# Side-chain edits in a minibinder against a Rhizobium helix-turn-helix protein

A tyrosine stands partway along the target β-strand that forms this site, facing one of the binder's helices. The target is a helix-turn-helix domain-containing protein from Rhizobium, possibly a single domain of it, and the binder has 85 residues. Every statement about binding is inferred from predicted structures, and nothing has been measured.

Target sequence: MVFFDRSEAFLCHELVSVNYYLRGEGFDDTQSYMRPPPRLLVAARLLLGQTQTEVAADSGISAKSIFKAENGTAGIVSVEKLMRHYAAKGVSFIEPGSKQGWGIQTDFLQNDYDTESATLGQ

Starting binder: SLEIEFETSINSNGNLVVIADILLRNPNEEDYRELRRRLIREFREYLKGKRVRREMEEMLSLIRDMVRKGAKRITARFGVTLRLQ

The predicted pose of the binder on its target:
Amino acid sequence: MVFFDRSEAFLCHELVSVNYYLRGEGFDDTQSYMRPPPRLLVAARLLLGQTQTEVAADSGISAKSIFKAENGTAGIVSVEKLMRHYAAKGVSFIEPGSKQGWGIQTDFLQNDYDTESATLGQ
Amino acid sequence: SLEIEFETSINSNGNLVVIADILLRNPNEEDYRELRRRLIREFREYLKGKRVRREMEEMLSLIRDMVRKGAKRITARFGVTLRLQ
Repeated sequence: MVFFDRSEAFLCHELVSVNYYLRGEGFDDTQSYMRPPPRLLVAARLLLGQTQTEVAADSGISAKSIFKAENGTAGIVSVEKLMRHYAAKGVSFIEPGSKQGWGIQTDFLQNDYDTESATLGQ
Repeated sequence: SLEIEFETSINSNGNLVVIADILLRNPNEEDYRELRRRLIREFREYLKGKRVRREMEEMLSLIRDMVRKGAKRITARFGVTLRLQ
């Protein structure tokens, strides 16, 4: 097939919509490490008690993208989507400082070892 | 630094969907110029339409302003949906 390079003759181009999303951050802020180590992405998933497939079902992110993120071969956009998913589930990442490495925290694991252990056999 | 992912798909209505997912970290003017160059190149055929070009130029102008104001991170998505004929 040969496309005519005139705009009105191009077979696959009748515009339905065009839009964009844009967000800027950190205008006076700290450095940003956009991709936590893959190990922390695995840890986040385990904190939720989920498999890669279950994360995919919950998030709408493909299982392949999740696998790549956890294997260190995903691009920054895929990793950011996954981070947003975990944040919505109460798991967040703490960027490193001069005296500390990357961290991870939750807003839901507040019970100690004994209390948490009592629920695992269920 | 600049990272872009381009996605092309057919949605459930049979329309072509073209998306650019954009992340800038600690960007400078060179990062902005590279972003502009890659977007214009990848969307070249769609930019023949006045509406697509206007929306892309608007987004790029806002991004440039953010870079000049010292933004540490800029996240953007630019999407075009086209009816196949």

The tyrosine is Y20. Binder strand 3 pairs through backbone hydrogen bonds with the target stretch from E14 to E25, while binder helix 2 covers target L15, V18, Y20, L22 and F27. Each mutant is made from, and compared with, the best design so far, called the reference. All edits are in the binder.

## 1. M66A and R73M

The M66A/R73M pair appears detrimental to predicted binding. In the reference, M66 of helix 2 rests against target L22, R23, G24 and F27. R73 of strand 3 bonds through its backbone to target E25 and lies near the like charge of target R23. The mutant cannot be placed reliably. Methionine would remove that repulsion, but alanine may leave the nonpolar patch uncovered.

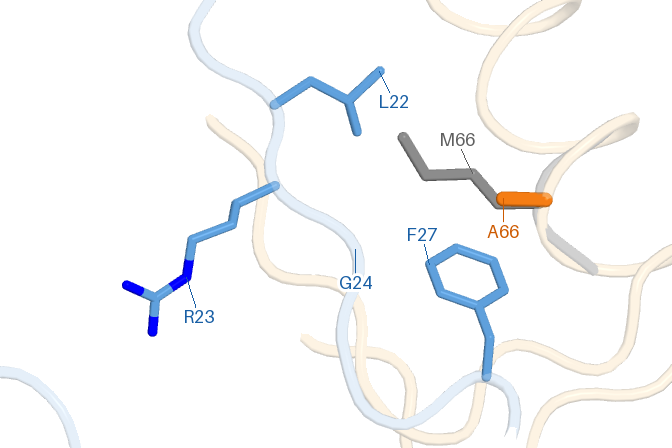
M66A on the reference pose near target L22, R23, G24 and F27, with the old side chain gray, the new one orange and target residues blue. Only one of the repeated predictions is pictured each time, with dashes for its possible hydrogen bonds; the discussion ignores those that don't recur across predictions.

## 2. E58L and R83Y

Modelled binding is examined for E58L/R83Y, and the result is a large loss relative to the reference. E58 of helix 2 touches and hydrogen-bonds to target Y20, while R83 of strand 3 forms a salt bridge with target E14 and contacts V16. Leucine cannot make that hydrogen bond, nor tyrosine that salt bridge. Either loss could explain why no dependable complex emerges.

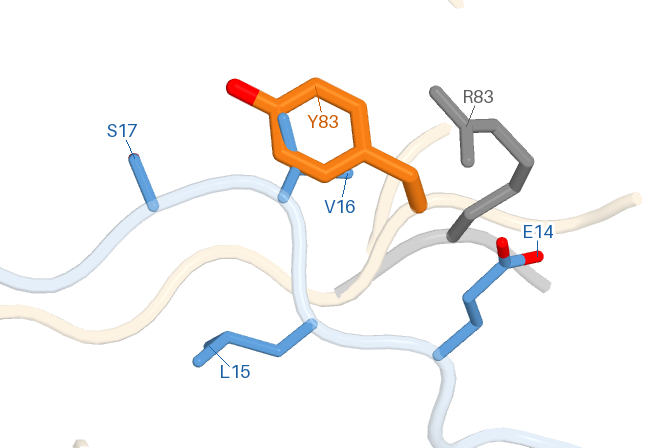
R83Y on the reference pose, with target E14, L15, V16 and S17.

## 3. R51Q and A71P

In silico, the affinity of R51Q/A71P is on par with the reference. Glutamine at position 51 in helix 2 meets target L15 and V18 as arginine does, and proline at loop position 71 keeps alanine's contact with target F27. The charge at 51 seems dispensable beside these nonpolar residues. The edits are not carried forward.

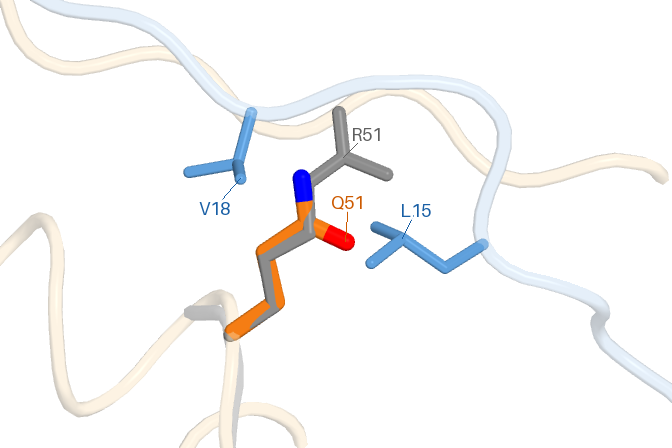
R51Q beside target L15 and V18.

## 4. N28S and R51K

N28S with R51K appears inconsequential for predicted binding. Loop position 28 makes no lasting contact with the target as either residue, and K51 still lies against target L15 and V18. Arginine, glutamine and lysine all offer a run of methylene groups, which may be all this contact needs. The starting design remains the reference.

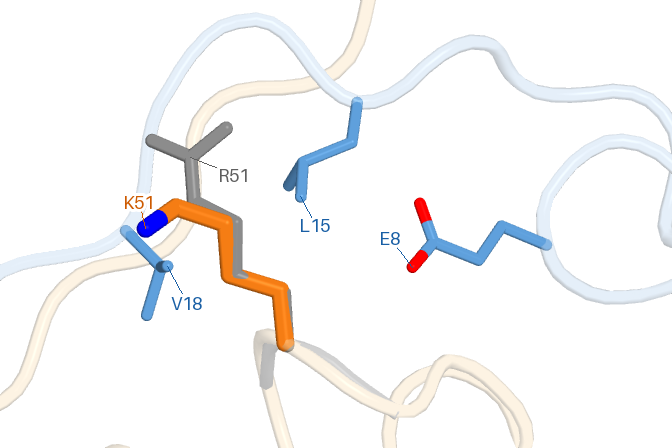
R51K with target E8, L15 and V18.

## 5. R77W and G79M

For R77W/G79M, the computed result is a large gain in binding over the reference. Both positions lie in strand 3 and previously contribute only backbone hydrogen bonds, to target Y21 and N19 respectively. These bonds persist. The tryptophan now also lies against target N19, Y20 and Y21 and reaches M83, R84 and A87 on a target helix, where the methionine meets A87 and A88.

Binder E7 gains a salt bridge with target R84, and binder N11 and N13 bond to the backbone of target A88 and K89. Binder L62 and I63 lose contact with target Y20 and L22, respectively. The large nonpolar side chains probably fill the space between the target's strand and helix, broadening the interface, although their separate shares are unknown. This mutant becomes the reference.

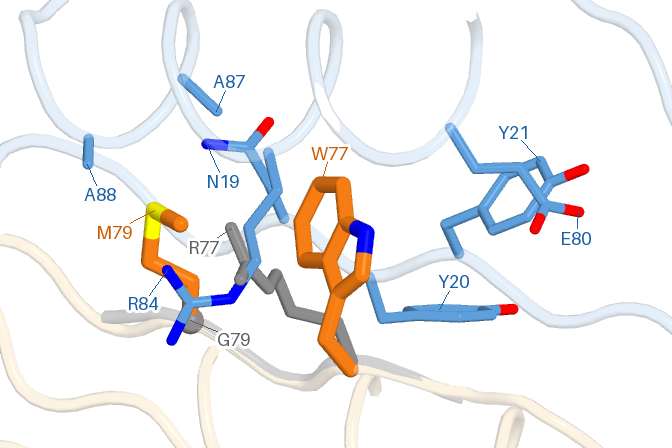
R77W and G79M among target N19, Y20, Y21, R84, A87 and A88.

## 6. W77G and M79Q

Predicted affinity declines for W77G/M79Q relative to the new reference. The backbone bonds to target Y21 and N19 survive, but neither glycine nor the polar glutamine engages the target helix. The bonds from binder E7, N11 and N13 disappear too, while I63 regains target L22. Strand pairing alone seems unable to hold the broader interface.

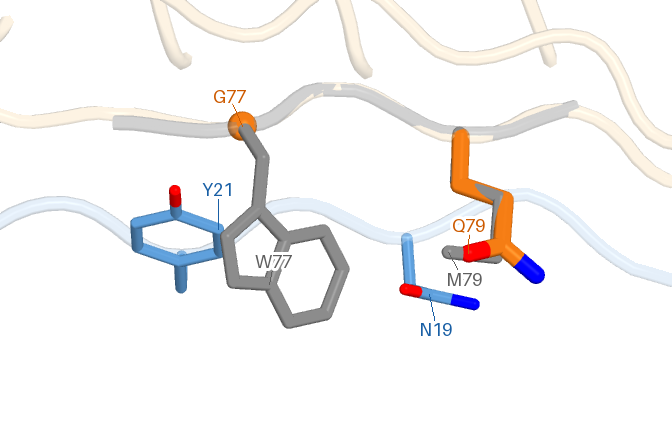
W77G and M79Q with target N19 and Y21.

## 7. F78R and R83F

F78R with R83F appears strongly detrimental to modelled binding. In the reference, F78 of strand 3 sits against target V18 and Y20, and R83 forms its salt bridge with target E14. The mutant has no well-defined bound arrangement. It puts a charge into a nonpolar contact and removes a charge from an ion pair, and either could be costly.

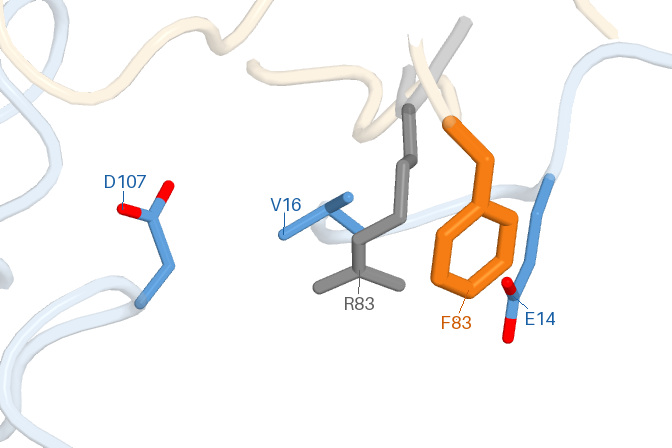
R83F on the reference pose, with target E14, V16 and D107.

## 8. W77R and T81I

The computed binding of W77R/T81I shows a large loss relative to the reference. Arginine keeps the backbone bond to target Y21 and finds the backbone of target P96, but gives up tryptophan's contacts with the target helix. I81, also in strand 3, retains threonine's backbone bonds to target V16 and S17 and adds contact with S17. The binder shifts, and E7, N11 and N13 again lose their bonds. Since M79 is still present, the result suggests that W77 matters, though T81I may share the cost.

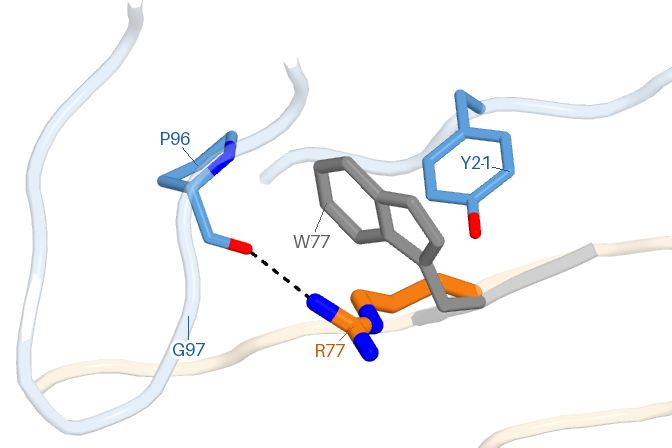
W77R with target Y21, P96 and G97.

## 9. R51Q and G70A

In silico, the affinity of R51Q/G70A falls far below the reference. R51 touches target L15, and G70, in the loop before strand 3, only grazes target G26 and F27. The mutant's placement is uncertain. R51Q is tolerated in mutant 3, albeit in another background, so suspicion falls on G70A. The loop may need a backbone conformation that favors glycine.

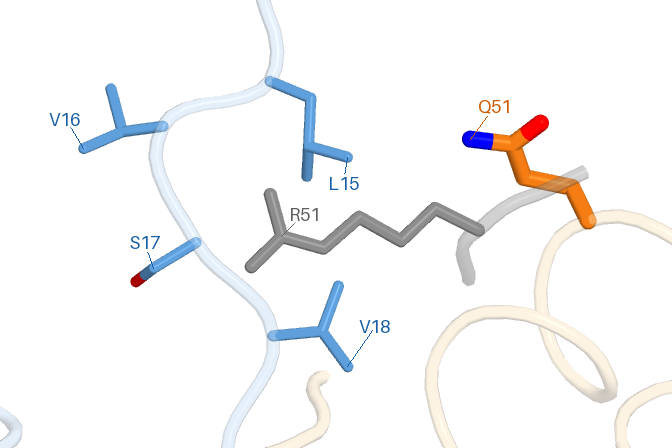
R51Q on the reference pose, with target L15, V16, S17 and V18.

## 10. K69E and Q85L

The K69E/Q85L pair appears highly unfavorable for predicted binding. Position 69 in helix 2 touches target F27 before and after the edit. At the C-terminus, leucine extends glutamine's contact with target C12 to H13 and E14 and adds a backbone bond to C12. Elsewhere, binder N13 loses target K89 and F108, and binder V17 loses target A88. Those losses may contribute, as may a new negative charge near the target's acidic loop around D29, but the local contacts do not explain the drop.

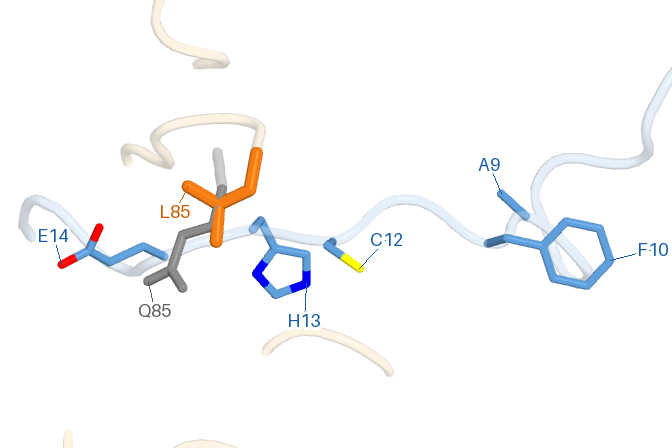
Q85L with target F10, C12, H13 and E14.

## 11. V52H and M66Y

Modelled binding of V52H/M66Y shows a gain over the reference. Both edits lie in helix 2. Histidine keeps valine's contact with target L15 but not V18. Tyrosine covers target L22, G24 and F27 as methionine does, and adds a hydrogen bond to the backbone of target Q31. A ring tipped with a hydroxyl plausibly suits a nonpolar patch with a polar rim, although neither edit is tested alone.

Binder L47 and V80 pick up target L15 and V18, and Q85 bonds to the backbone of target C12. Binder R51, F78 and L84 lose target L15, Y20 and H13, respectively. This mutant becomes the reference.

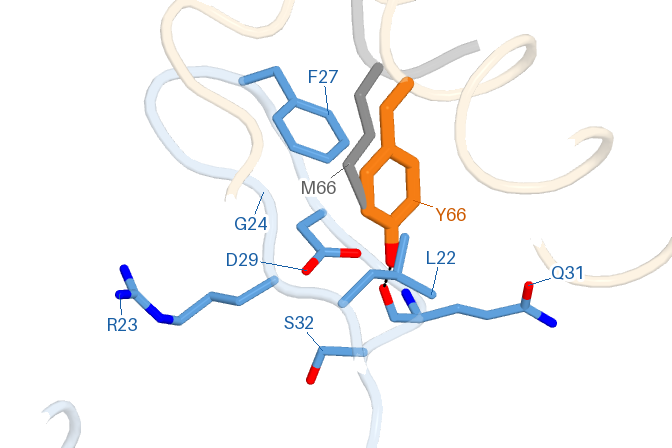
M66Y with target L22, G24, F27 and Q31.

## 12. Y46F and K72F

Computed affinity declines sharply for Y46F/K72F. Y46 of helix 1 only brushes target H13 and L15, whereas phenylalanine meets target R6. F72 in strand 3 keeps lysine's backbone bond to target E25 and contact with G26, and now also leans on E25. New polar links form from binder S12 to target K89 and from binder E42 to target R6. However, binder E58 loses target Y20 and binder L47 loses target L15, which may outweigh these peripheral gains.

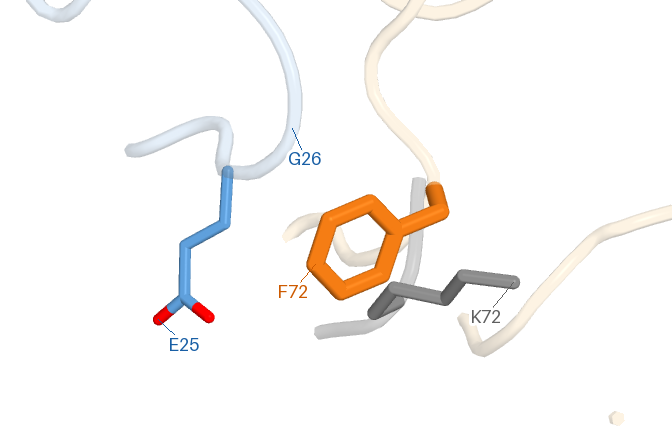
K72F beside target E25 and G26.

## 13. L16F and K69T

L16F with K69T appears very damaging to predicted binding. L16 of strand 2 has no persistent target contact, while K69 rests on target F27. No trustworthy complex is obtained. Threonine is short and less suited to a helix, so it may disturb the contact with F27, or the bulkier phenylalanine may disturb the binder's own fold.

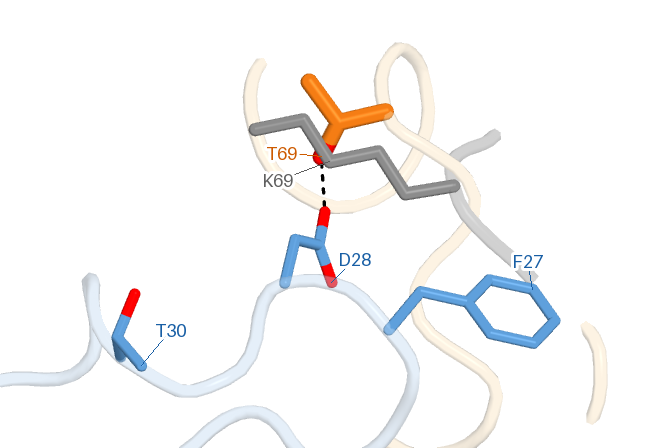
K69T on the reference pose, with target F27, D28 and T30.

## 14. L16I and F78Y

For L16I/F78Y, the predicted result is a loss of binding relative to the reference. Isoleucine reaches target F4, which leucine does not, and tyrosine adds target Y20 to phenylalanine's contact with V18. Binder Q85 gains target H13 and E14, while V80 loses target V18. The added contacts leave the decline unexplained, though a hydroxyl at 78 could be costly to bury.

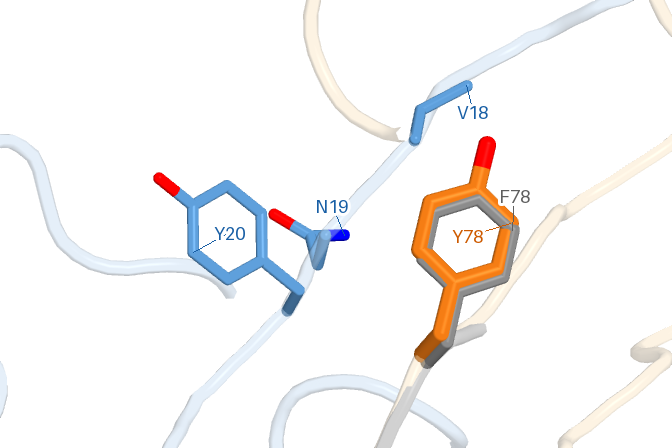
F78Y with target V18, N19 and Y20.

## 15. V17W and A71V

In silico, the affinity of V17W/A71V drops well below the reference, by a large margin. V17 of strand 2 touches target A88, but tryptophan finds no stable partner on the target, and binder M79 loses target R84. Valine at 71 extends alanine's contact with target F27 to G24 and E25. The tryptophan may be too large to sit against the target helix, though A71V cannot be excluded as a cause.

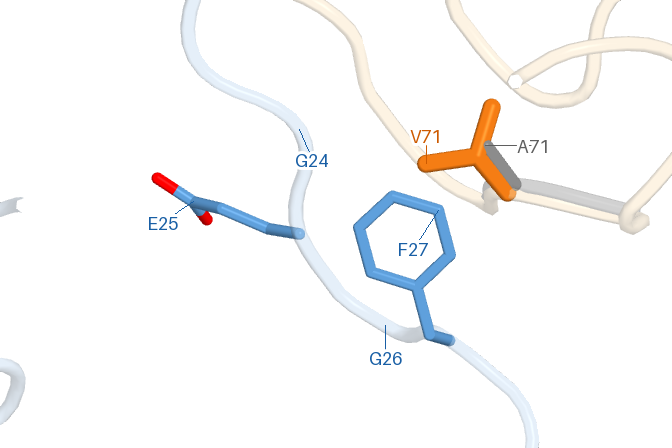
A71V with target G24, E25, G26 and F27.

## 16. E58L and R83Y

E58L with R83Y, the pair from mutant 2, appears strongly detrimental to modelled binding in this background too. Again the binder has no reliable placement. E58 still hydrogen-bonds to target Y20 in the reference, but R83 now contributes only a backbone bond to target E14. A lost salt bridge therefore cannot explain both results, whereas a lost bond to Y20, or a poorly accommodated tyrosine, could.

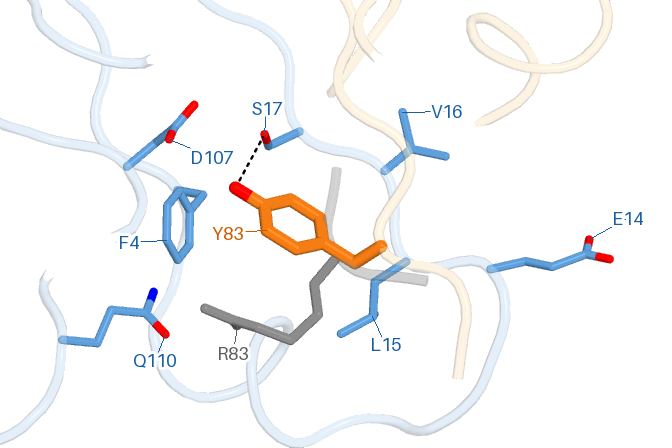
R83Y on the reference pose, with target E14, V16, D107 and Q110.

## 17. E55L and R83V

Computed binding of E55L/R83V shows a large loss relative to the reference. E55 of helix 2 touches target V18 and Y20, while leucine retains only V18. V83 keeps the backbone bond to target E14 and adds contact with E14 and V16. Binder F78 regains target Y20, but L47 and V80 lose target L15 and V18. Looser coverage of the target strand may contribute, as may removing a positive charge near target E14.

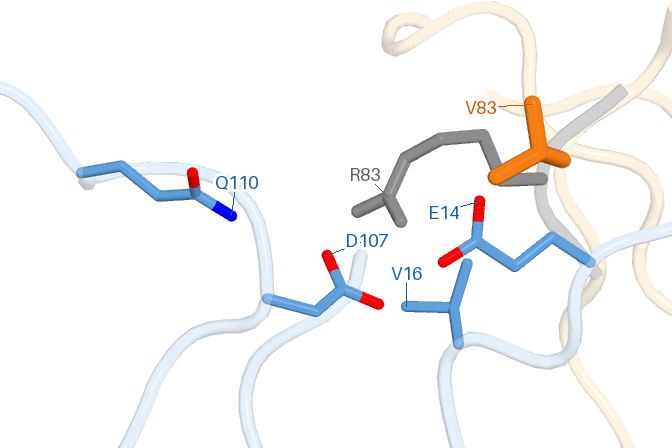
R83V with target E14, V16, D107 and Q110.

## 18. D21Y and E55R

Predicted affinity declines steeply for D21Y/E55R. In the reference, D21 of strand 2 forms a salt bridge with target R84, and E55 lies against target V18 and Y20. The mutant does not settle into a credible complex. Tyrosine cannot preserve the ion pair, and arginine reverses the charge at 55, so either edit may be responsible.

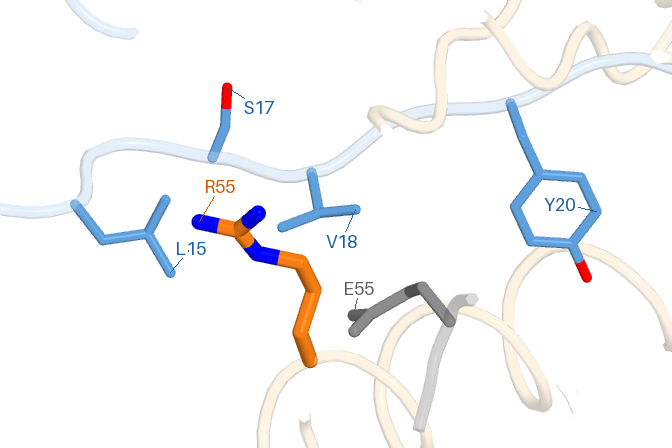
E55R on the reference pose, with target L15, S17, V18 and Y20.

## The best design and what the target favors

Mutant 11 is the best overall. It carries V52H, M66Y, R77W and G79M, has a confidently modelled interface, and is predicted to bind far better than the starting design.

Final binder: SLEIEFETSINSNGNLVVIADILLRNPNEEDYRELRRRLIREFREYLKGKRHRREMEEMLSLIRDYVRKGAKRITAWFMVTLRLQ

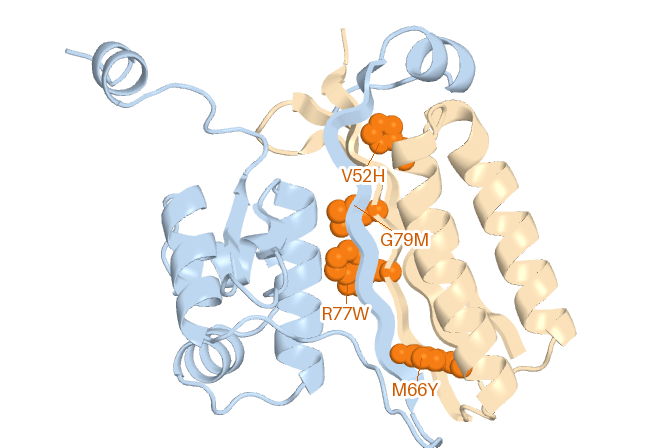
The final complex, with the target pale blue, the binder pale orange and side chains that differ from the start as orange spheres.

The predictions favor a binder that pairs strand 3 with the target's C12 to E25 stretch and engages the surfaces on both sides. Toward the target helix, they favor large nonpolar side chains at binder positions 77 and 79, here tryptophan and methionine. These are accompanied by a compact V17 against target A88 and by acidic E7 and D21 beside target R84. On the other side, they favor nonpolar F78 against target V18, E58 bonded to target Y20, and Y66 covering target L22 and F27 while bonding to Q31. Binder position 51 tolerates several long polar side chains in the starting background.

The predictions disfavor shrinking binder position 66, stripping the nonpolar bulk from 77 and 79, and putting a charge or hydroxyl at 78. Mutants that replace binder D21, E55, E58, K69, G70 or R83 also fare poorly, although every edit comes with a partner, so individual attributions remain tentative. Extra contacts at the margins are not expected to help when they come at the expense of those around target L15, V18, Y20 and the R84 to A88 helix face.